# Recognition of ribosomal protein bS6c by a nanobody

The target was the small ribosomal subunit protein bS6c from Cyanophora, or possibly one domain of it: MQVITLQKPSKKITYRTTYILKPSLTEEEITKEIEDYQKLLIDNGAEDIIIENTGKCRLAYLINKQNDGIYFQITYRGANTLVNILQRRMRLSINTLRYQTFKV

The starting binder was a nanobody of 120 residues: EVQLAESGGGLVEPGGSLRLSCAASGRISNILNVGWGRQAPGKQRELVATIYSAGATTYVDSVKGRFTISRDNAKNTVYLQMNSLKPEDTAVYYCNAQYISSGGGVENSWGQGTQVTVSS

In silico complex, binder last:
Amino acid sequence: MQVITLQKPSKKITYRTTYILKPSLTEEEITKEIEDYQKLLIDNGAEDIIIENTGKCRLAYLINKQNDGIYFQITYRGANTLVNILQRRMRLSINTLRYQTFKV
Amino acid sequence: EVQLAESGGGLVEPGGSLRLSCAASGRISNILNVGWGRQAPGKQRELVATIYSAGATTYVDSVKGRFTISRDNAKNTVYLQMNSLKPEDTAVYYCNAQYISSGGGVENSWGQGTQVTVSS
């Protein structure tokens, strides 16, 4: 018999996480890192995932005045818990130098 | 970089089916996702289906349950199976890929398009 749990639907909100990867990564290493973030989000119920290269100038103003790295933006829709899940993975990644998340 | 070649378009009656194919070549190891966009006469191009490198798929509401995107990794080919076609599905269909290019940026590649016409 399956355990029945009562769960209220979470409001889904669009978030945008801007992050910086080490400049020394190869294209294949960059691809793998992004695939891992994409998979993490998908596995945790994210929708509408969009990945963009956001250009150095805009990220420098939003994150800090120094920008040594490769700048990415991932936009995703889901429960607010997704932000914590993604940011914890980024915090533990040796390849992700900085990250910041905004509600869209 | 990444080159995309579509095929499989044509003329079909309402309720019919077509399968579109998109063969990718070039720097294919760095593809993040492949999808299909369409542009009807007088309308903006819209992305209707996407398959991500991790295997998940997304669809716009107007095609859910009728269109299925799938991938054959051995052939580097993505398919769009279109069932229960309607006249409003008439458009040029374009394959799209997002990938990590030389230098580490995200780039988009679009194919040349294949015409799908649904009419009685």
């Amino acid at each position: 018999m399956q355990v029945i749990t009562l769960q209220k639907p979470s409001k889904k909100i669009t978030y945008r996480t801007t992050y910086i990867l080490k400049p020394s990564l190869t294209e294949e290493e960059i691809t793998k890192e992004i695939e891992d973030y994409q998979k993490l989000l998908i596995d945790n119920g994210a929708e509408d995932i969009i990945i963009e290269n956001t250009g150095k100038c805009r990220l420098a103003y939003l994150i800090n005045k120094q920008n040594d790295g490769i700048y990415f933006q991932i936009t995703y829709r889901g429960a607010n818990t997704l932000v914590n899940i993604l940011q914890r993975r980024m915090r533990l990644s040796i390849n992700t130098l900085r990250y910041q998340t905004f509600k869209v | 970089e990444v080159q995309l070649a579509e095929s499989g378009g044509g003329l079909v009656e309402p309720g019919g089916s077509l399968r579109l194919s998109c063969a990718a070549s070039g720097r294919i190891s760095n593809i993040l996702n492949v999808g299909w966009g369409r542009q009807a006469p007088g309308k903006q191009r819209e992305l209707v289906a996407t398959i991500y490198s991790a295997g998940a798929t997304t669809y716009v509401d107007s095609v859910k349950g009728r269109f299925t995107i799938s991938r054959d990794n051995a052939k580097n080919t993505v398919y769009l199976q279109m069932n229960s076609l309607k006249p409003e599905d008439t458009a040029v269909y374009y394959c799209n890929a997002q990938y990590i290019s030389s230098g580490g940026g995200v780039e988009n590649s679009w194919g040349q398009g294949t015409q799908v016409t649904v009419s009685s």

The site comprised a helical face of the target running from Glu27 to Asp43, adjoining strands bearing Ile51 to Asn53, Ile70 and Phe72, and loop residues Pro23 to Thr26 and Ile49. The nanobody initially met the helix with all three of its recognition loops (CDRs), and CDR3 also reached the strands. Residues are numbered sequentially along each chain, without an antibody scheme.

All structures and binding effects were computed, not measured, and may be mistaken. Each variant was compared with its parent sequence, the best design up to that point.

## 1. Ile100Leu

Following Ile100Leu, predicted binding was greatly reduced. Ile100 of CDR3 had rested against the target's Glu27, Ile30, Thr31 and Phe72, whereas the variant could not be placed reliably. Leucine is equally hydrophobic but branches one carbon farther from the backbone, so shape probably mattered here.

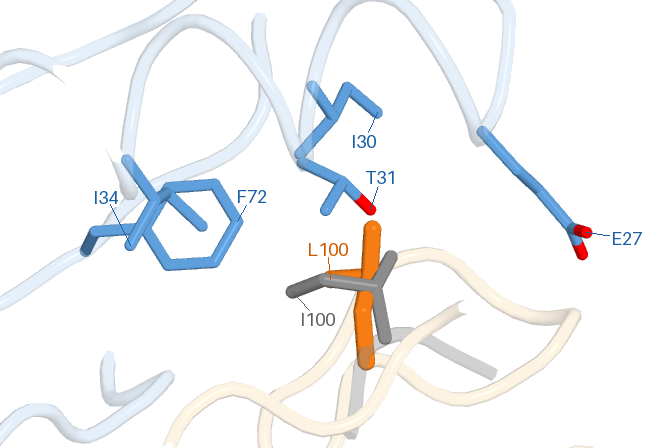
Ile100Leu near target Glu27, Ile30, Thr31 and Phe72, with the old side chain gray, the new one orange and target residues blue. Each close-up shows one of several predicted models, with close polar atoms joined by dashes; the text follows the consensus of the predictions, so the two can differ.

## 2. Gly104Leu/Val106Ile

Here Gly104Leu/Val106Ile lowered predicted binding. In CDR3, Gly104 had only grazed the target around Glu27, Ile30 and Ile70, while Val106 lay against Asn53 and Phe72. The variant's pose was uncertain. Added bulk may have crowded the loop, but neither change could be blamed individually.

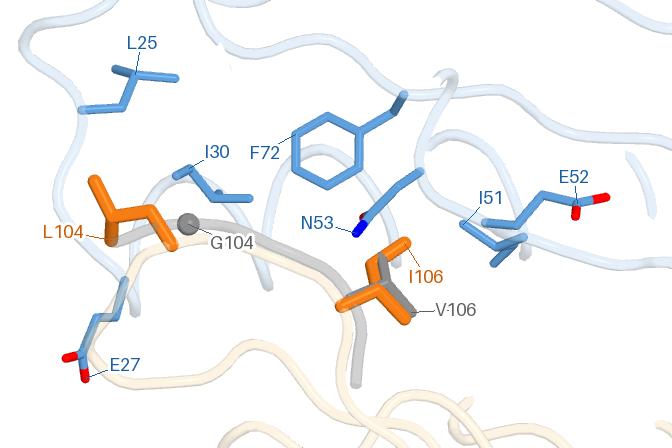
Gly104Leu/Val106Ile with target Glu27, Ile30, Asn53 and Phe72.

## 3. Gly104Arg

The predicted effect of Gly104Arg on binding was strongly favorable. Where glycine had made only marginal contact, arginine lay along the target's Glu27, Ile30 and Ile70 and hydrogen-bonded to the backbone of Pro23 and Leu25. It probably succeeded by combining a long aliphatic stem, suited to the isoleucines, with a guanidinium tip able to reach the loop's carbonyls. This variant became the parent sequence.

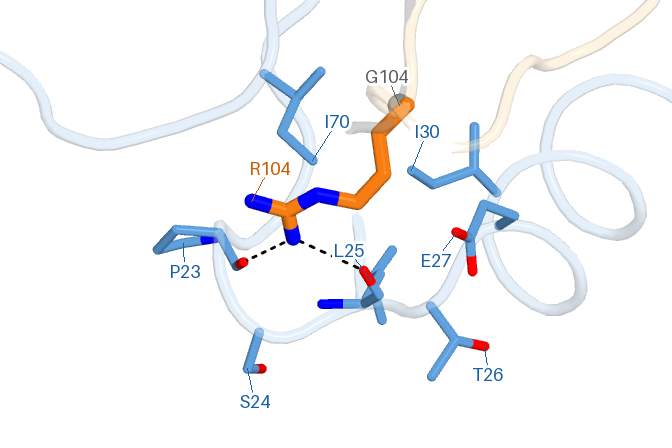
Gly104Arg with target Pro23, Leu25, Glu27, Ile30 and Ile70.

## 4. Ser102Asp

Ser102Asp brought a large loss in predicted affinity. Ser102 of CDR3 had sat at the fringe of the target's Glu27, and the variant yielded no dependable model of the complex. Repulsion between the two carboxylates was a plausible cause.

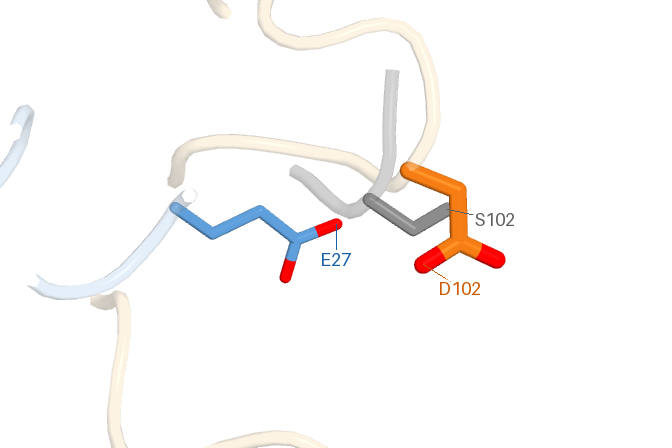
Ser102Asp with target Glu27.

## 5. Ala54Glu

Following Ala54Glu, modelled binding was reduced. Ala54 of CDR2 had leaned on the target's Lys39. Glutamate kept that contact, added packing with Gln38, and hydrogen-bonded to Gln38 and the Lys39 backbone. These additions did not explain the loss; the cost of desolvating a charge near the target's acidic Glu35 may have outweighed them.

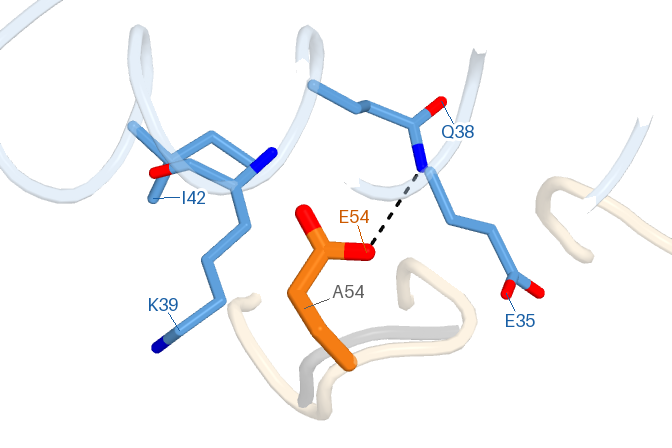
Ala54Glu with target Glu35, Gln38, Lys39 and Ile42.

## 6. Gly105Glu

Here Gly105Glu raised predicted binding. Gly105 of CDR3 had hardly met the target's Asn53 and Phe72, whereas glutamate settled against Asn53. Elsewhere, the binder's Asn30 gained contact with Glu28 and Thr31 and its Asn33 hydrogen-bonded to Gln38, although Ala54 left Lys39. The benefit may have come from the new packing or from a less flexible loop. The change was carried forward alongside Arg104.

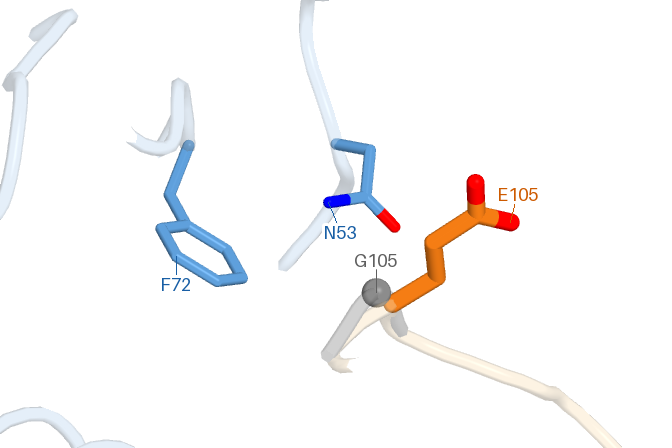
Gly105Glu with target Asn53 and Phe72.

## 7. Ile31Gly/Tyr52Phe

The computed effect of Ile31Gly/Tyr52Phe was strongly detrimental. Position 31 in CDR1 remained peripheral to the target's Glu35, and phenylalanine in CDR2 covered Gln38 and Ile42 as tyrosine had. Although Ile100 gained contact with Phe72, the binder's Asn30 lost its packing with Glu27 and Glu28 and its hydrogen bond to Thr31. Glycine may have loosened CDR1, but a cost from removing the tyrosine hydroxyl could not be excluded.

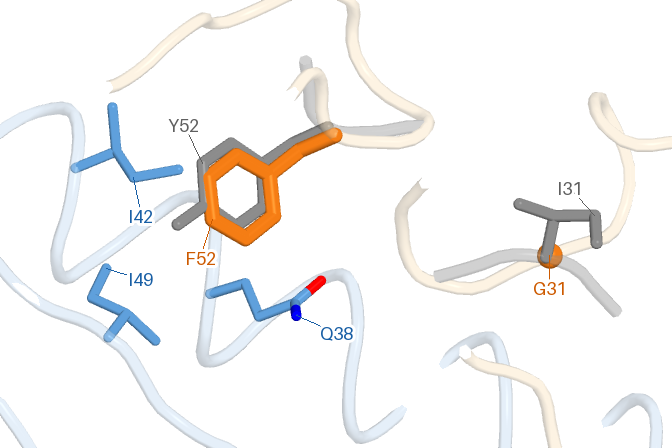
The Ile31Gly/Tyr52Phe variant near target Gln38, Ile42 and Ile49.

## 8. Ile100Leu

Ile100Leu, now in the parent sequence carrying Arg104 and Glu105, gave a large loss in expected affinity. Isoleucine had fitted against the target's Glu27, Ile30 and Thr31, and the leucine variant again lacked a trustworthy pose. The strengthened CDR3 apparently did not compensate for the altered branching.

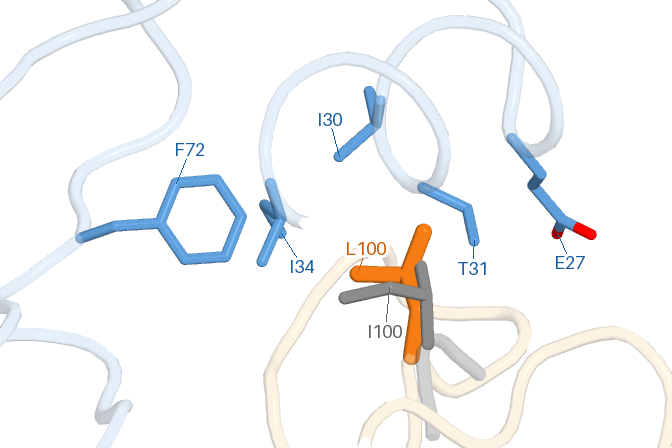
Ile100Leu with target Glu27, Ile30, Thr31, Ile34 and Phe72.

## 9. Ser101Arg

Following Ser101Arg, predicted binding was sharply reduced. Ser101 of CDR3 had only brushed the target's Glu27. Arginine might in principle have paired with that acid, but no reliable arrangement emerged. The contacts offered no explanation, though a large side chain may have disturbed the loop.

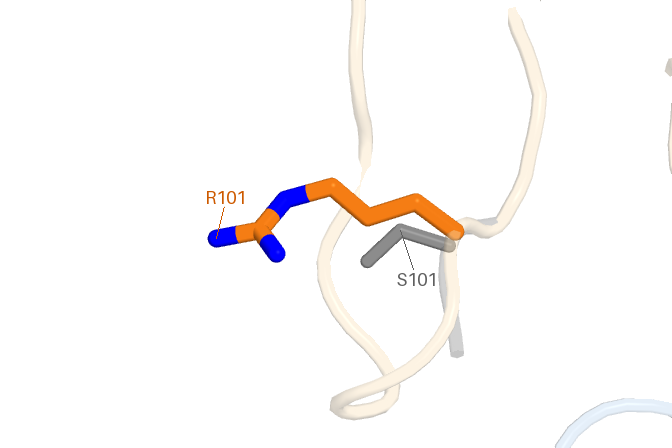
Ser101Arg, with no target residue close enough to be drawn.

## 10. Ser53Arg/Ala56Pro

Here Ser53Arg/Ala56Pro raised computed binding. In CDR2, Ser53 had touched and hydrogen-bonded to the target's Glu35; arginine formed a salt bridge with it and also reached Thr31. Proline kept alanine's contact with Ile42. The binder's Ala54 came to rest on Glu35 and Lys39, while its Leu32 and Asn33 lost hydrogen bonds to Gln38.

Charge pairing and a stiffer loop were both plausible contributors, and their shares could not be separated. Both changes entered the parent sequence.

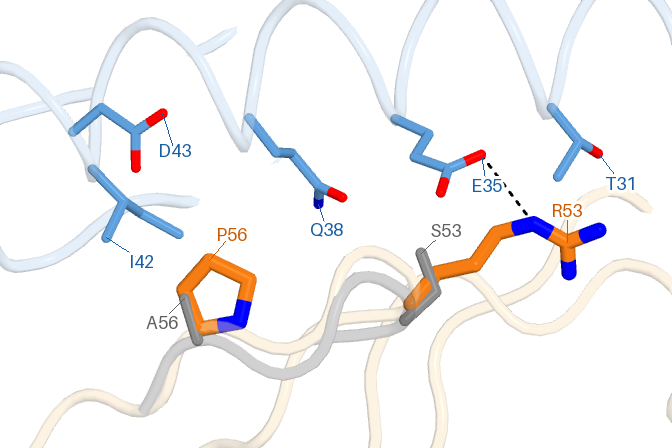
Ser53Arg/Ala56Pro with target Thr31, Glu35 and Ile42.

## 11. Tyr52Leu

The predicted effect of Tyr52Leu was detrimental. The aromatic ring in CDR2 had covered the target's Gln38 and Ile42, which leucine scarcely reached. The binder's Gln98 gained packing with Ile51, but Ala54 withdrew from Glu35, Glu105 left Asn53, and Val106 lost a backbone hydrogen bond to Asn53. The broad ring seemed to help seat the wider interface.

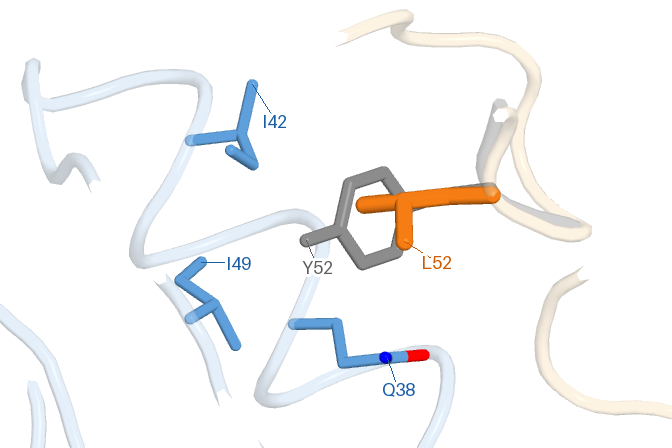
Tyr52Leu with target Gln38, Ile42 and Ile49.

## 12. Leu32Ile/Arg53Phe

Leu32Ile/Arg53Phe showed a large loss in modelled affinity. Isoleucine in CDR1 preserved leucine's contacts with the target's Thr31 and Ile34 and added Glu35. Phenylalanine still touched Glu35 but gave up the salt bridge and the contact with Thr31. The binder's Asn30 also lost packing with Thr31, and Ala54 with Glu35. The missing charge pair was a likely cause, although Leu32Ile may have contributed.

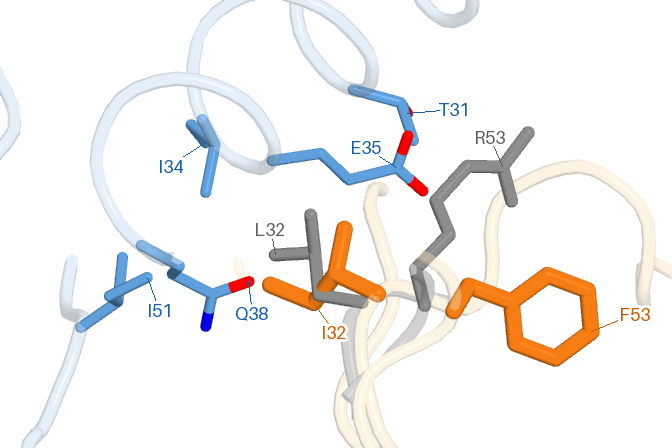
Leu32Ile/Arg53Phe with target Thr31, Ile34 and Glu35.

## 13. Ile100Leu

Following Ile100Leu in the parent sequence that also carried Arg53 and Pro56, predicted binding was reduced. This time leucine could be placed: it kept the target's Glu27 and Ile30 but exchanged Thr31 for Phe72. The binder's Asn30 traded packing with Glu27 and Thr31 for a hydrogen bond to Glu27, Arg104 gained a backbone hydrogen bond to Asn53, and Val106 left Glu52. The shift suggested that isoleucine better held the binder against the helix at Thr31.

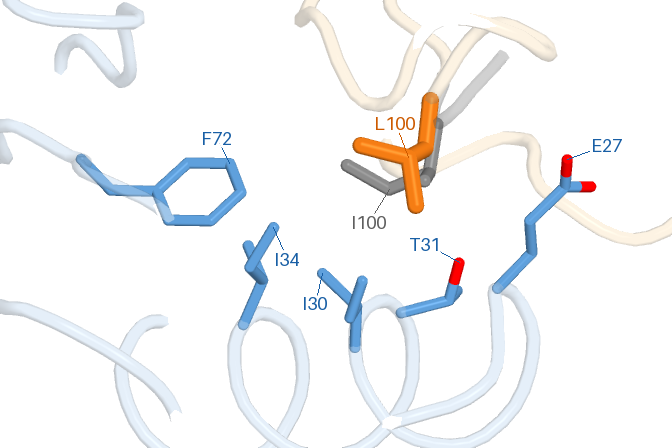
Ile100Leu among target Glu27, Ile30, Thr31 and Phe72.

## 14. Ser101Gly

Here Ser101Gly kept predicted binding about steady. Both residues made only glancing contact with the target's Glu27, so the serine hydroxyl appeared dispensable. Together with Ser101Arg, this suggested that a small residue suited the position. The parent sequence retained serine.

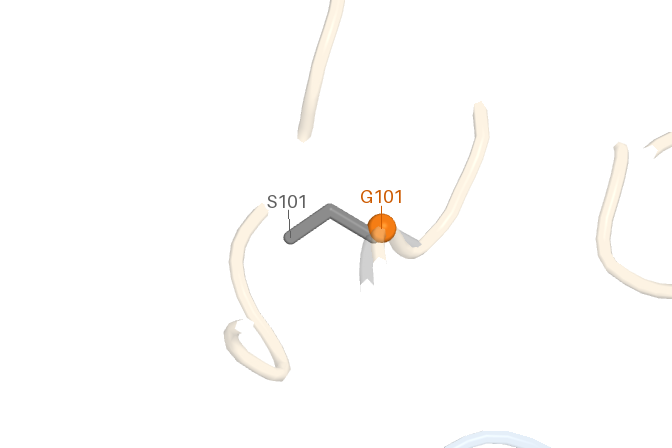
Ser101Gly, with no target residue near enough to appear.

## 15. Arg53Lys/Gln98Lys

The modelled effect of Arg53Lys/Gln98Lys was detrimental. Despite its charge, Lys53 only rested against the target's Glu35, without arginine's salt bridge or reach to Thr31. In CDR3, Lys98 lost the hydrogen bond that glutamine had made to the Ile51 backbone. The binder's Asn30 also let go of Thr31. Either change could have been responsible, since each removed a specific polar interaction.

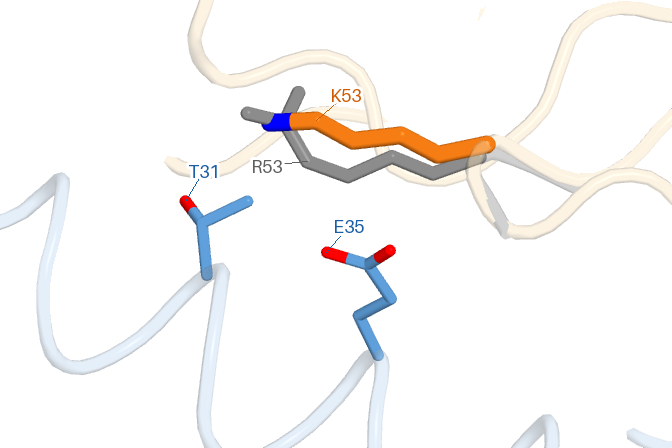
Arg53Lys with target Thr31 and Glu35.

## 16. Ile100Arg

Ile100Arg produced a large loss in predicted affinity. Isoleucine's fit against the target's Glu27, Ile30 and Thr31 gave way to a complex that could not be modelled with confidence. Although Glu27 offered an opposite charge, a long, charged side chain was probably ill suited to a partly hydrophobic surface that had not favored even leucine.

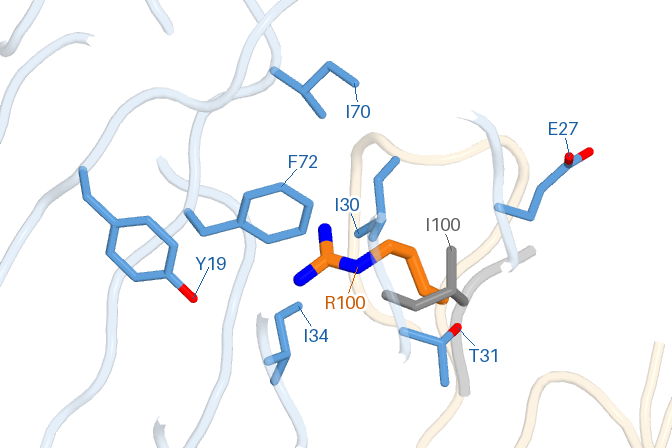
Ile100Arg laid onto the parent sequence's pose, with target Glu27, Ile30, Thr31, Ile34 and Phe72 among the residues drawn.

## What the target favored

The best design was variant 10, carrying Ser53Arg/Ala56Pro/Gly104Arg/Gly105Glu. It was predicted to bind far better than the starting nanobody, with a confidently modelled interface: EVQLAESGGGLVEPGGSLRLSCAASGRISNILNVGWGRQAPGKQRELVATIYRAGPTTYVDSVKGRFTISRDNAKNTVYLQMNSLKPEDTAVYYCNAQYISSGREVENSWGQGTQVTVSS

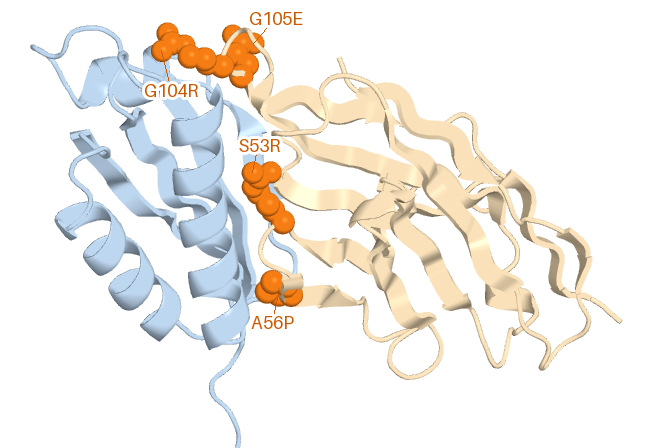
The final complex, with the target pale blue, the binder pale orange and side chains that differ from the start as orange spheres.

In CDR3, the predictions favored isoleucine at 100 against the target's Glu27, Ile30 and Thr31, and arginine at 104 reaching the Pro23 and Leu25 backbone. Glutamate was preferred to glycine at 105, while Gln98 and Val106 engaged the strand from Ile51 to Asn53.

Along the helix, they favored tyrosine at binder position 52 over the target's Gln38 and Ile42, alanine at 54, and Arg53 paired with Glu35, accompanied by Pro56. Evidence for the last two came only from combined changes. Asn30 and Leu32 of CDR1 completed the interface, and several weaker variants had lost some of Asn30's contact with the target's Thr31.

The predictions argued against leucine or arginine at binder position 100, arginine at 101, acids at 54 and 102, and leucine at 52. Charge and additional contacts were not sufficient in themselves: the favored side chains appeared to match the local shape while preserving their neighbors' hold on the target.